# Mutating a minibinder against an Mrr-like N-terminal domain

The target is a Bacillota protein containing the N-terminal domain of an Mrr-like restriction protein.

Target sequence: MGHKNYYFPEKNVLKEATIEAIKELGGTATTQQINTKVAELLKLSEEILTLEDESGIGTMYEYRMRWIRTELKGKILNPKRGIWVLPEDKE

Starting design, a 93-residue helical minibinder: SEEDRVAKKLSEMAENPKEYSFELIFETIKEAVKYIPEDLDDVPDIAKIIYKHFPKEVKKVEKLVKKVLGEKYWKYIMKDFKYYKKEVEKKNQ

Predicted complex (target, then binder):
């Protein structure tokens, strides 16, 4: 009997959706805009989106997405708190 | 800005803990906790620092976080510590 299997997508799916979300938002986005857009792109259920964190601070979705952004360090930029930017190509 | 500089410095310290004394790291954490209620993105870096220094300096960080942010935020940081510990141990197996 086994494993508690949350219905969150795998890390790589979330990472790819995060990059795509910032692109669709024009290359710069707030944390909230990213999380909303990713939920839309991946058609995440309200059950997943409303699952509260055991700490009483925010949701499990917010928690997971924070680590996704942390693991994307260098591939997305954080020039200001709460603002995320895709790097520009040099041309 | 000062807020953005603190976040970048904390990130550097979390990735290169041997390059910095714990006293300097702790002073940087003191600055960062002022912004944590608004932006939790510093929490993974604090969790990484706690992991690298565990168990020696953890009581200092615990006392600071509980005083400034409260018990809920300390539990939240420890959740990130447990997550990071598991990820690191998987990689080393």
């Amino acid at each position: 009997m086994g494993h508690k299997n949350y219905y969150f997508p795998e890390k790589n799916v979330l990472k790819e959706a995060t990059i795509e979300a910032i692109k669709e938002l024009g290359g710069t986005a707030t944390t909230q805009q990213i999380n909303t857009k990713v939920a839309e792109l991946l058609k995440l259920s309200e059950e997943i989106l409303t699952l509260e964190d055991e700490s009483g601070i925010g949701t499990m979705y917010e928690y997971r997405m924070r680590w996704i952004r942390t693991e994307l360090k260098g591939k997305i930029l954080n020039p200001k708190r709460g603002i995320w930017v895709l790097p520009e190509d040099k041309e | 800005s000062e807020e953005d500089r603190v976040a970048k410095k904390l990130s550097e310290m979390a990735e290169n803990p041997k390059e910095y004394s714990f006293e300097l790291i702790f002073e940087t954490i003191k600055e960062a906790v002022k912004y944590i209620p608004e932006d939790l993105d510093d929490v993974p870096d604090i969790a990484k620092i706690i992991y690298k220094h565990f168990p020696k300096e953890v009581k200092k960080v615990e006392k600071l976080v509980k005083k400034v942010l409260g018990e809920k935020y300390w539990k939240y940081i420890m959740k990130d510590f447990k997550y990071y510990k598991k990820e690191v141990e998987k990689k080393n197996q």

All structures and binding changes here are computed, not measured in the lab.

The binder's third and fifth helices lie against the target's helical residues Tyr63, Arg66 and Trp67, with the fifth also reaching the loop at Ile57. Nearby, the binder's first three helices gather around the target's Arg81. Each step mutates the best design so far and is compared with it.

## K48H + Y73R

Binder Lys48 rests against target Trp67, and binder Tyr73 against target Ile57. Does predicted binding drop with K48H + Y73R?

Yes, steeply. No reliable pose emerges. Histidine may lack lysine's reach, and arginine may cover a greasy isoleucine less well than a ring does.

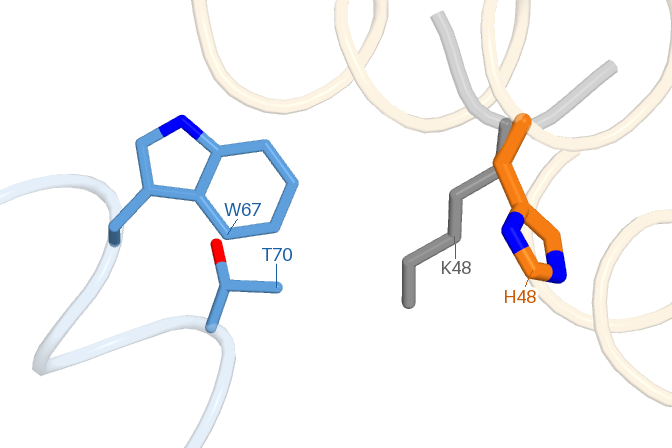
K48H near Trp67 and Thr70, overlaid on the earlier pose, with the old side chain gray, the new one orange and target residues blue. These views use one predicted model apiece and draw its polar contacts as dashes; the text goes by what most predictions agree on, which may be fewer bonds.

## E15V + P44K + E87Q

Binder Glu15 grazes target Lys73, Pro44 sits against target Arg66 and Trp67, and Glu87 pairs with target Lys11. Is E15V + P44K + E87Q predicted to bind more strongly, more weakly or the same?

Much more weakly, with no dependable pose. Adding a positive charge and removing two acids probably suits this basic surface poorly.

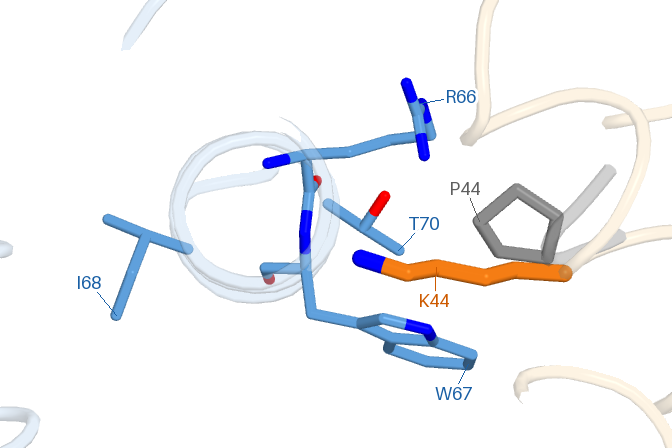
P44K overlaid on the earlier pose, near target Arg66, Trp67 and Thr70.

## D39S + D42N + K72R

Binder Asp39 and Asp42 both form salt bridges with target Arg81, while Lys72 touches target Ile57. Is predicted binding up, down or flat after D39S + D42N + K72R?

About flat, so the starting design stays. Ser39 still touches Arg81, Asn42 has no steady partner, and Arg72 adds a hydrogen bond to the target's Gly56 backbone. Binder Glu3 now pairs with Arg81, perhaps offsetting the lost bridges.

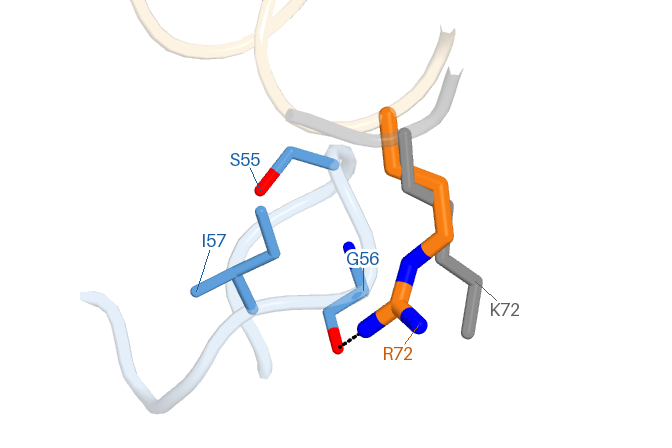
K72R beside target Ser55, Gly56 and Ile57.

## D42Y + Y76W + D80M

Binder Asp42 pairs with target Arg81. Tyr76 nestles among target Ser55, Ile57 and Tyr63 and hydrogen-bonds to Arg66, while Asp80 hydrogen-bonds to target Tyr63 and Trp67. Does D42Y + Y76W + D80M make the modelled binder less effective?

Yes, far less, and its placement is uncertain. Tryptophan lacks tyrosine's hydroxyl and methionine cannot match aspartate's hydrogen bonding, which may undo the central polar contacts.

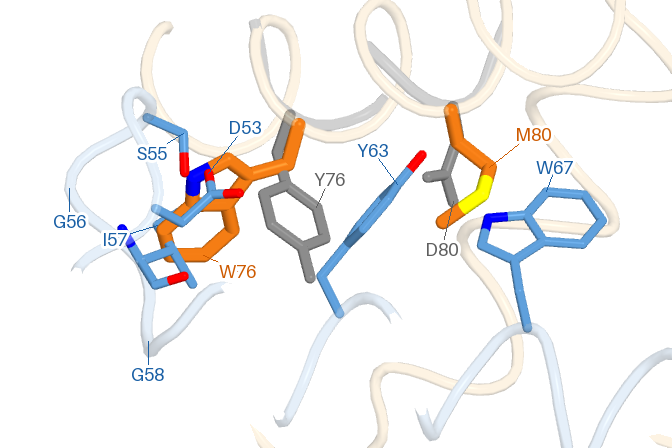
Y76W + D80M overlaid on the earlier pose, near target Ile57, Tyr63 and Trp67.

## D39N + D42L + D80N

Binder Asp39 and Asp42 hold target Arg81, and Asp80 bonds to target Tyr63 and Trp67. Does computed binding fall with D39N + D42L + D80N?

Yes, sharply, leaving no trustworthy pose. Losing three negative charges at once may weaken attraction to the basic site, though no single mutation can be blamed.

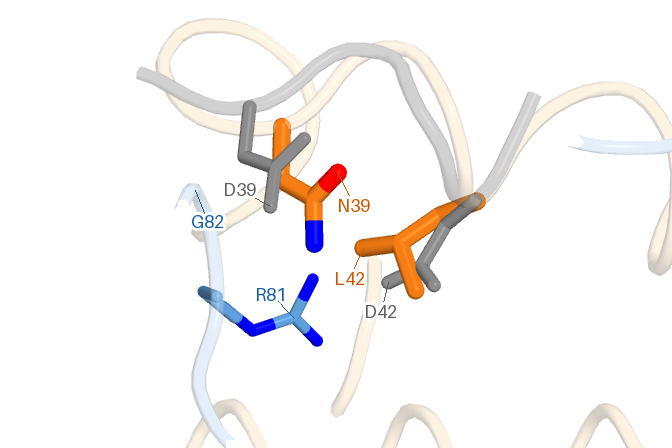
D39N + D42L overlaid on the earlier pose, near target Arg81 and Gly82.

## D39I + Y84I

Binder Asp39, in a loop, pairs with target Arg81, and Tyr84 leans on target Trp67. Should D39I + Y84I be classed as stronger, weaker or unchanged in predicted binding?

Far weaker. The model cannot place it with confidence. Isoleucine offers neither a charge for the arginine nor a broad ring for the tryptophan, and either loss could matter.

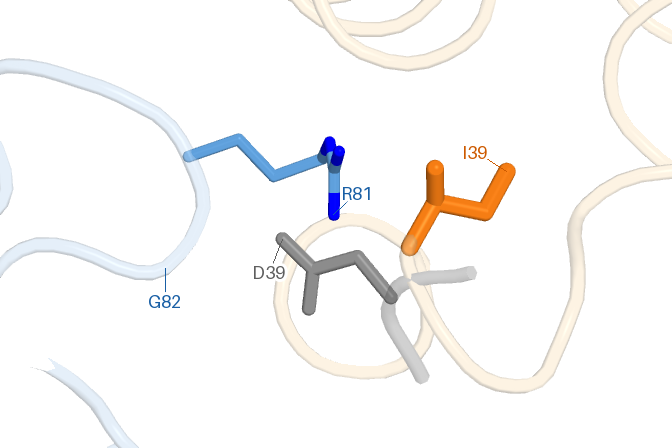
D39I near target Arg81 and Gly82.

## P44N + K48E

In the binder's third helix, Pro44 meets target Arg66 and Trp67, and Lys48 also meets Trp67. Does expected binding go up, go down or stay flat after P44N + K48E?

Down, with no settled pose. Both replacements probably offer the tryptophan less nonpolar surface.

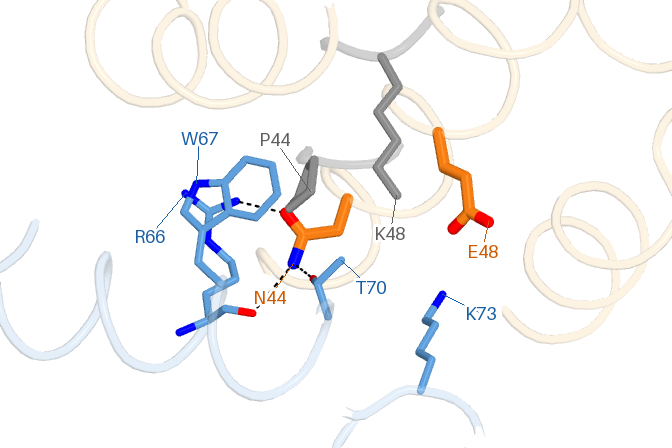
P44N + K48E near target Arg66, Trp67, Thr70 and Lys73.

## Y35F + D42L + P44D

Binder Tyr35 and Asp42 contact target Arg81, and Pro44 lies against target Arg66 and Trp67. Does Y35F + D42L + P44D reduce the binder's predicted grip?

Yes, and the pose is unreliable. Aspartate might seem a good neighbor for Arg66, but it probably replaces proline's compact, nonpolar ring poorly.

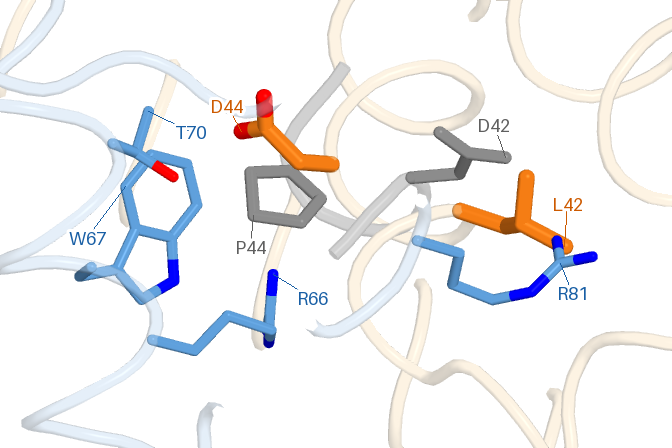
P44D + D42L near target Arg66, Trp67, Thr70 and Arg81.

## K48M + D80N

Binder Lys48 and Asp80 both touch target Trp67, with Asp80 hydrogen-bonding to it and to target Tyr63. Does predicted binding drop with K48M + D80N?

No, it climbs substantially, and this becomes the best design so far. Met48 lies against Trp67, while Asn80 touches both rings and keeps the Trp67 hydrogen bond. Neutral side chains plausibly cost less to bury beside the tryptophan, though the two mutations share the credit.

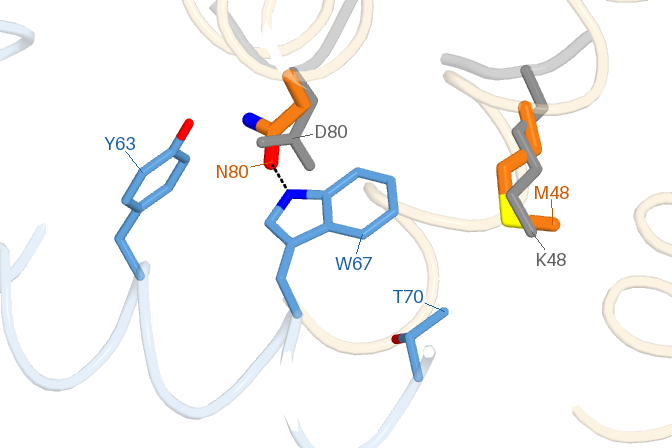
D80N + K48M beside target Tyr63, Trp67 and Thr70.

## D39N + L40P + K79N

In the design now carrying Met48 and Asn80, Asp39 pairs with target Arg81, Leu40 touches target Ile57 and Arg66, and Lys79 bridges to target Asp53 while resting on Tyr63. Is D39N + L40P + K79N a stronger, weaker or equal binder in the model?

Much weaker. Asn39 merely touches Arg81, Pro40 keeps only Arg66, and Asn79 makes a backbone hydrogen bond to Tyr63. Losing both salt bridges and some Ile57 contact may be too much together.

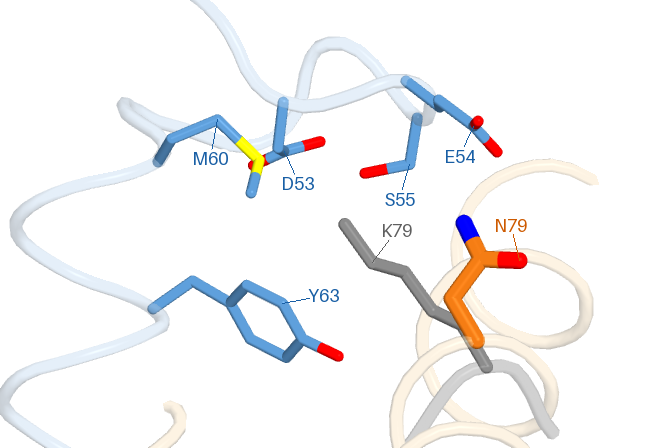
K79N near target Asp53, Ser55 and Tyr63.

## D41Y + Y84H

Binder Asp41 bridges to target Arg66 and Arg69, and Tyr84 flanks target Trp67. Up, down or flat: where does computed binding go after D41Y + Y84H?

Far down, without a credible pose. Tyrosine cannot balance the arginines' charge, and the smaller histidine may cover Trp67 less well.

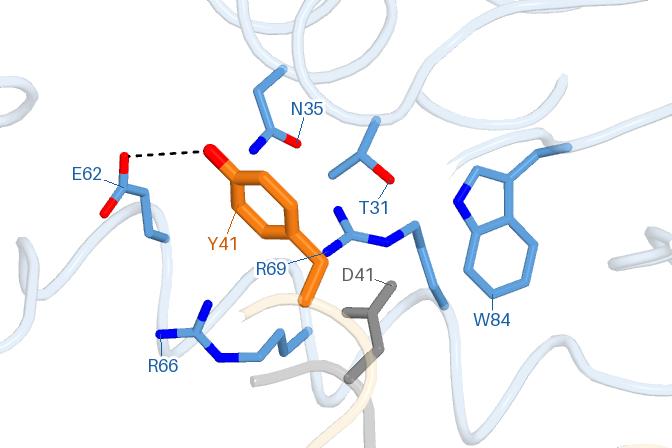
D41Y near target Arg66, Arg69 and Trp84.

## D4Y + D41N + D42E

Binder Asp4 touches target Lys80 and bonds to the Arg81 backbone. Asp41 pairs with target Arg66 and Arg69, and Asp42 with Arg81. Does D4Y + D41N + D42E leave the modelled binder less effective?

Yes. Tyr4 spreads over the target's Asn78, Pro79 and Lys80, but Asn41 retains only a hydrogen bond to Arg69, and Glu42 finds no steady partner. The new loop contacts apparently cannot repay the lost salt bridges.

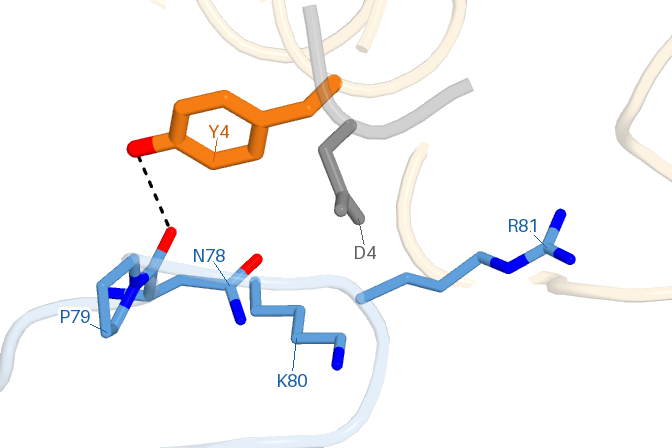
D4Y beside target Asn78, Pro79, Lys80 and Arg81.

## P44L + Y83R + E87S

Binder Pro44 fits against target Arg66, Trp67 and Thr70. Tyr83 touches target Trp67 and bonds to Glu71, and Glu87 pairs with target Lys11 despite lying near the like-charged Glu71. Does expected binding decline with P44L + Y83R + E87S?

Yes, severely, and no clear pose remains. Any relief from repulsion is probably outweighed by disturbing two Trp67 contacts and the lysine pairing.

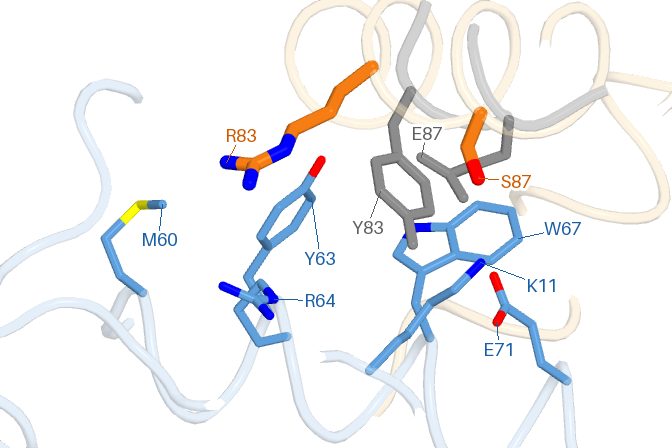
Y83R + E87S overlaid on the earlier pose, near target Lys11, Trp67 and Glu71.

## E3Q + P44A + K72R

Binder Glu3 contacts target Arg81, Pro44 meets target Arg66, Trp67 and Thr70, and Lys72 touches target Ile57. Does the prediction rate E3Q + P44A + K72R stronger, weaker or unchanged?

Far weaker. Arg72 gains hydrogen bonds to the target's Ser55 and Gly56 backbone, but Gln3 loses a backbone bond to Arg81 and Ala44 misses Thr70. Since K72R was tolerated earlier, the other two mutations are likelier causes.

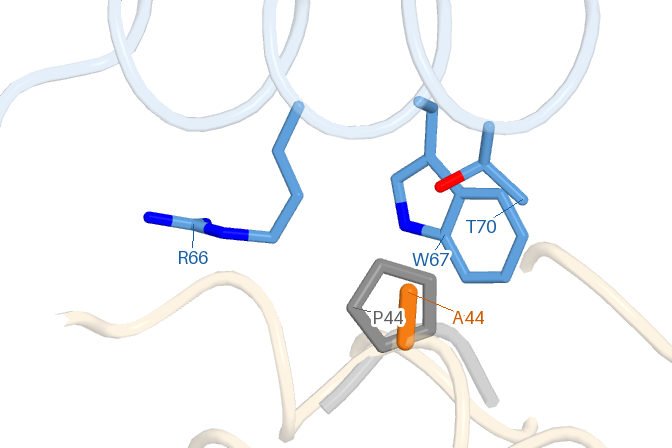
P44A beside target Arg66, Trp67 and Thr70.

## I25A + D39N + N80D

Binder Ile25 has no steady target contact, Asp39 pairs with target Arg81, and Asn80 touches target Tyr63 and Trp67. Is predicted binding higher, lower or level after I25A + D39N + N80D?

Much lower. Asn39 gives up the salt bridge, yet Asp80 hydrogen-bonds to both rings, so contacts explain little. Burying a charge may be costly, or Ala25 may loosen the binder's own fold.

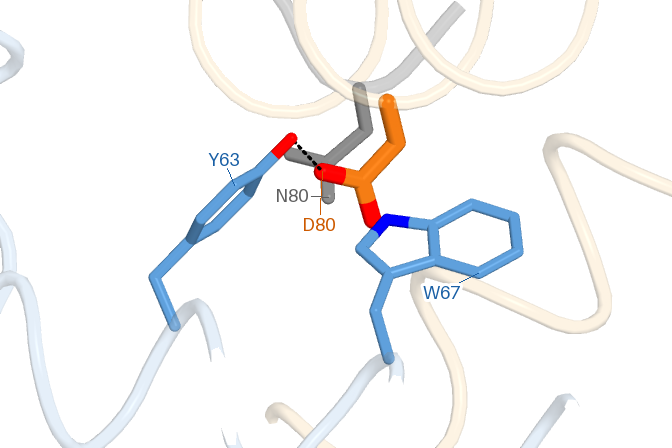
N80D beside target Tyr63 and Trp67.

## L40S + Y76W + N80M

Binder Leu40 touches target Ile57 and Arg66. Tyr76 sits among target Ser55, Ile57 and Tyr63, bonding to Arg66, and Asn80 bonds to target Trp67. Does L40S + Y76W + N80M impair modelled binding?

Yes, greatly, with no convincing pose. Tryptophan at 76 with methionine at 80 again fares poorly, perhaps through crowding and lost hydrogen bonds. Serine also shrinks a nonpolar contact.

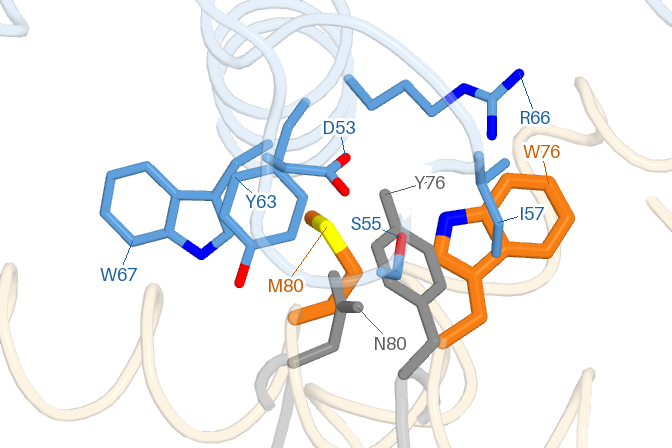
Y76W + N80M near target Ile57, Tyr63, Arg66 and Trp67.

## A7G + D39K + D42E

Binder Ala7, Asp39 and Asp42 all contact target Arg81, the two acids through salt bridges. Does computed binding drop with A7G + D39K + D42E?

Yes, heavily, and the pose is in doubt. Lysine may repel the arginine, and glycine may destabilize the binder's first helix.

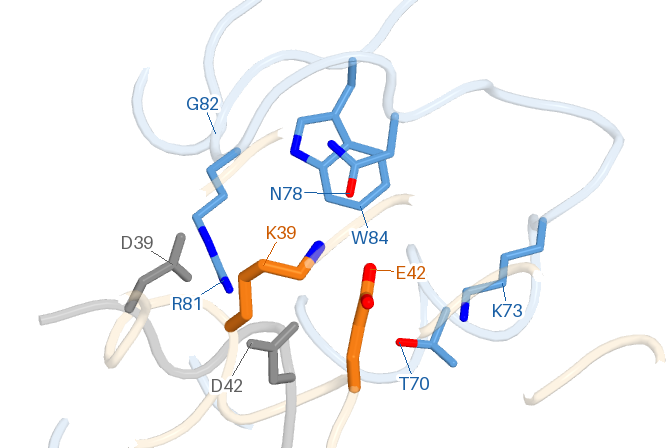
D39K + D42E overlaid on the earlier pose, near target Lys73, Arg81 and Trp84.

## D4E + L40V

Binder Asp4 meets target Lys80 and the Arg81 backbone, and Leu40 touches target Ile57 and Arg66. Is D4E + L40V expected to bind more strongly, more weakly or equally?

Far more weakly, with no firm pose to explain such a cost from modest changes. Valine may be too short or helix-unfriendly, or glutamate too long.

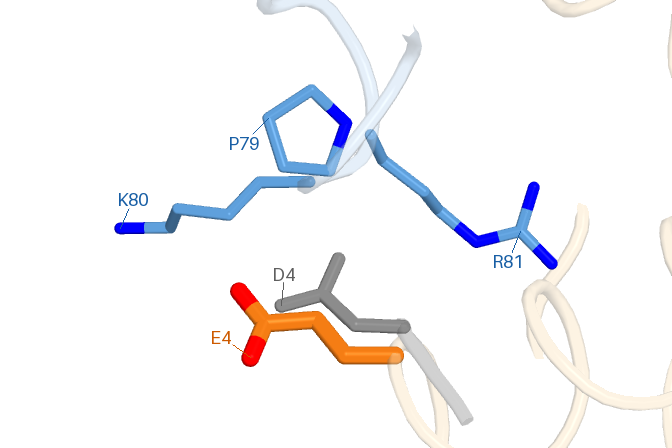
D4E overlaid on the earlier pose, near target Pro79, Lys80 and Arg81.

## D39N + L40M + D42L

Binder Asp39 and Asp42 pair with target Arg81, and Leu40 lies against target Ile57 and Arg66. Is predicted binding up, down or flat after D39N + L40M + D42L?

Up, and these mutations are kept. Asn39 touches Arg81, Met40 rests on Arg66, and Leu42 has no steady partner. Binder Glu3 takes over the Arg81 salt bridge, and Asp41 gains contact with target Trp84.

The contacts do not clearly explain the gain, though thinning a cluster of acids may steady the binder. D39N + D42L + D80N fared badly without Met40 and Met48, so context evidently matters.

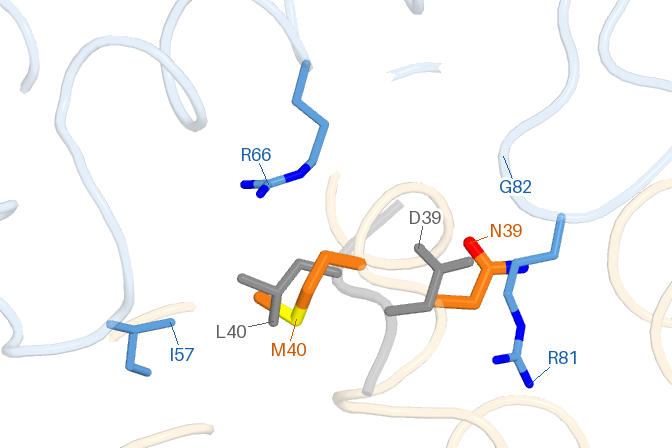
L40M + D39N near target Ile57, Arg66 and Arg81.

## What the predictions favor

The best design overall carries D39N + L40M + D42L + K48M + D80N. It has a confidently modelled interface and is predicted to bind far better than the starting design.

Final sequence: SEEDRVAKKLSEMAENPKEYSFELIFETIKEAVKYIPENMDLVPDIAMIIYKHFPKEVKKVEKLVKKVLGEKYWKYIMKNFKYYKKEVEKKNQ

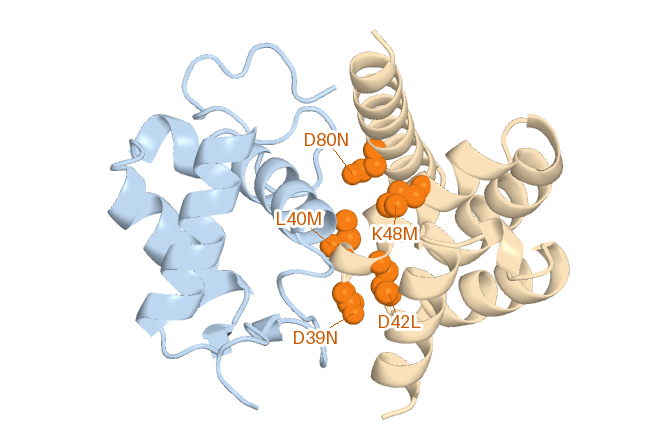
The final complex, with the target pale blue, the binder pale orange and side chains that differ from the start shown as orange spheres.

The predictions favor uncharged side chains around target Trp67: binder Pro44, Met48, Tyr83 and Tyr84 for packing, and Asn80 for a hydrogen bond. Binder Tyr73 and Tyr76 cover target Ile57, with Tyr76 also bonding to Arg66, against which the long, nonpolar Met40 rests.

Around this center, the target takes complementary charges. Binder Glu3, Asp41, Asp45 and Glu87 pair with target Arg81, Arg69, Lys73 and Lys11 respectively, and binder Lys79 pairs with target Asp53. Arg81 does not appear to need acids at binder positions 39 and 42 when Glu3 supplies one.

The predictions disfavor replacing the binder's Pro44, Asp41 or interface tyrosines, shortening position 40, or putting methionine at 80 or lysine at 39. Every such mutation came alongside others, so these cautions rest on combinations.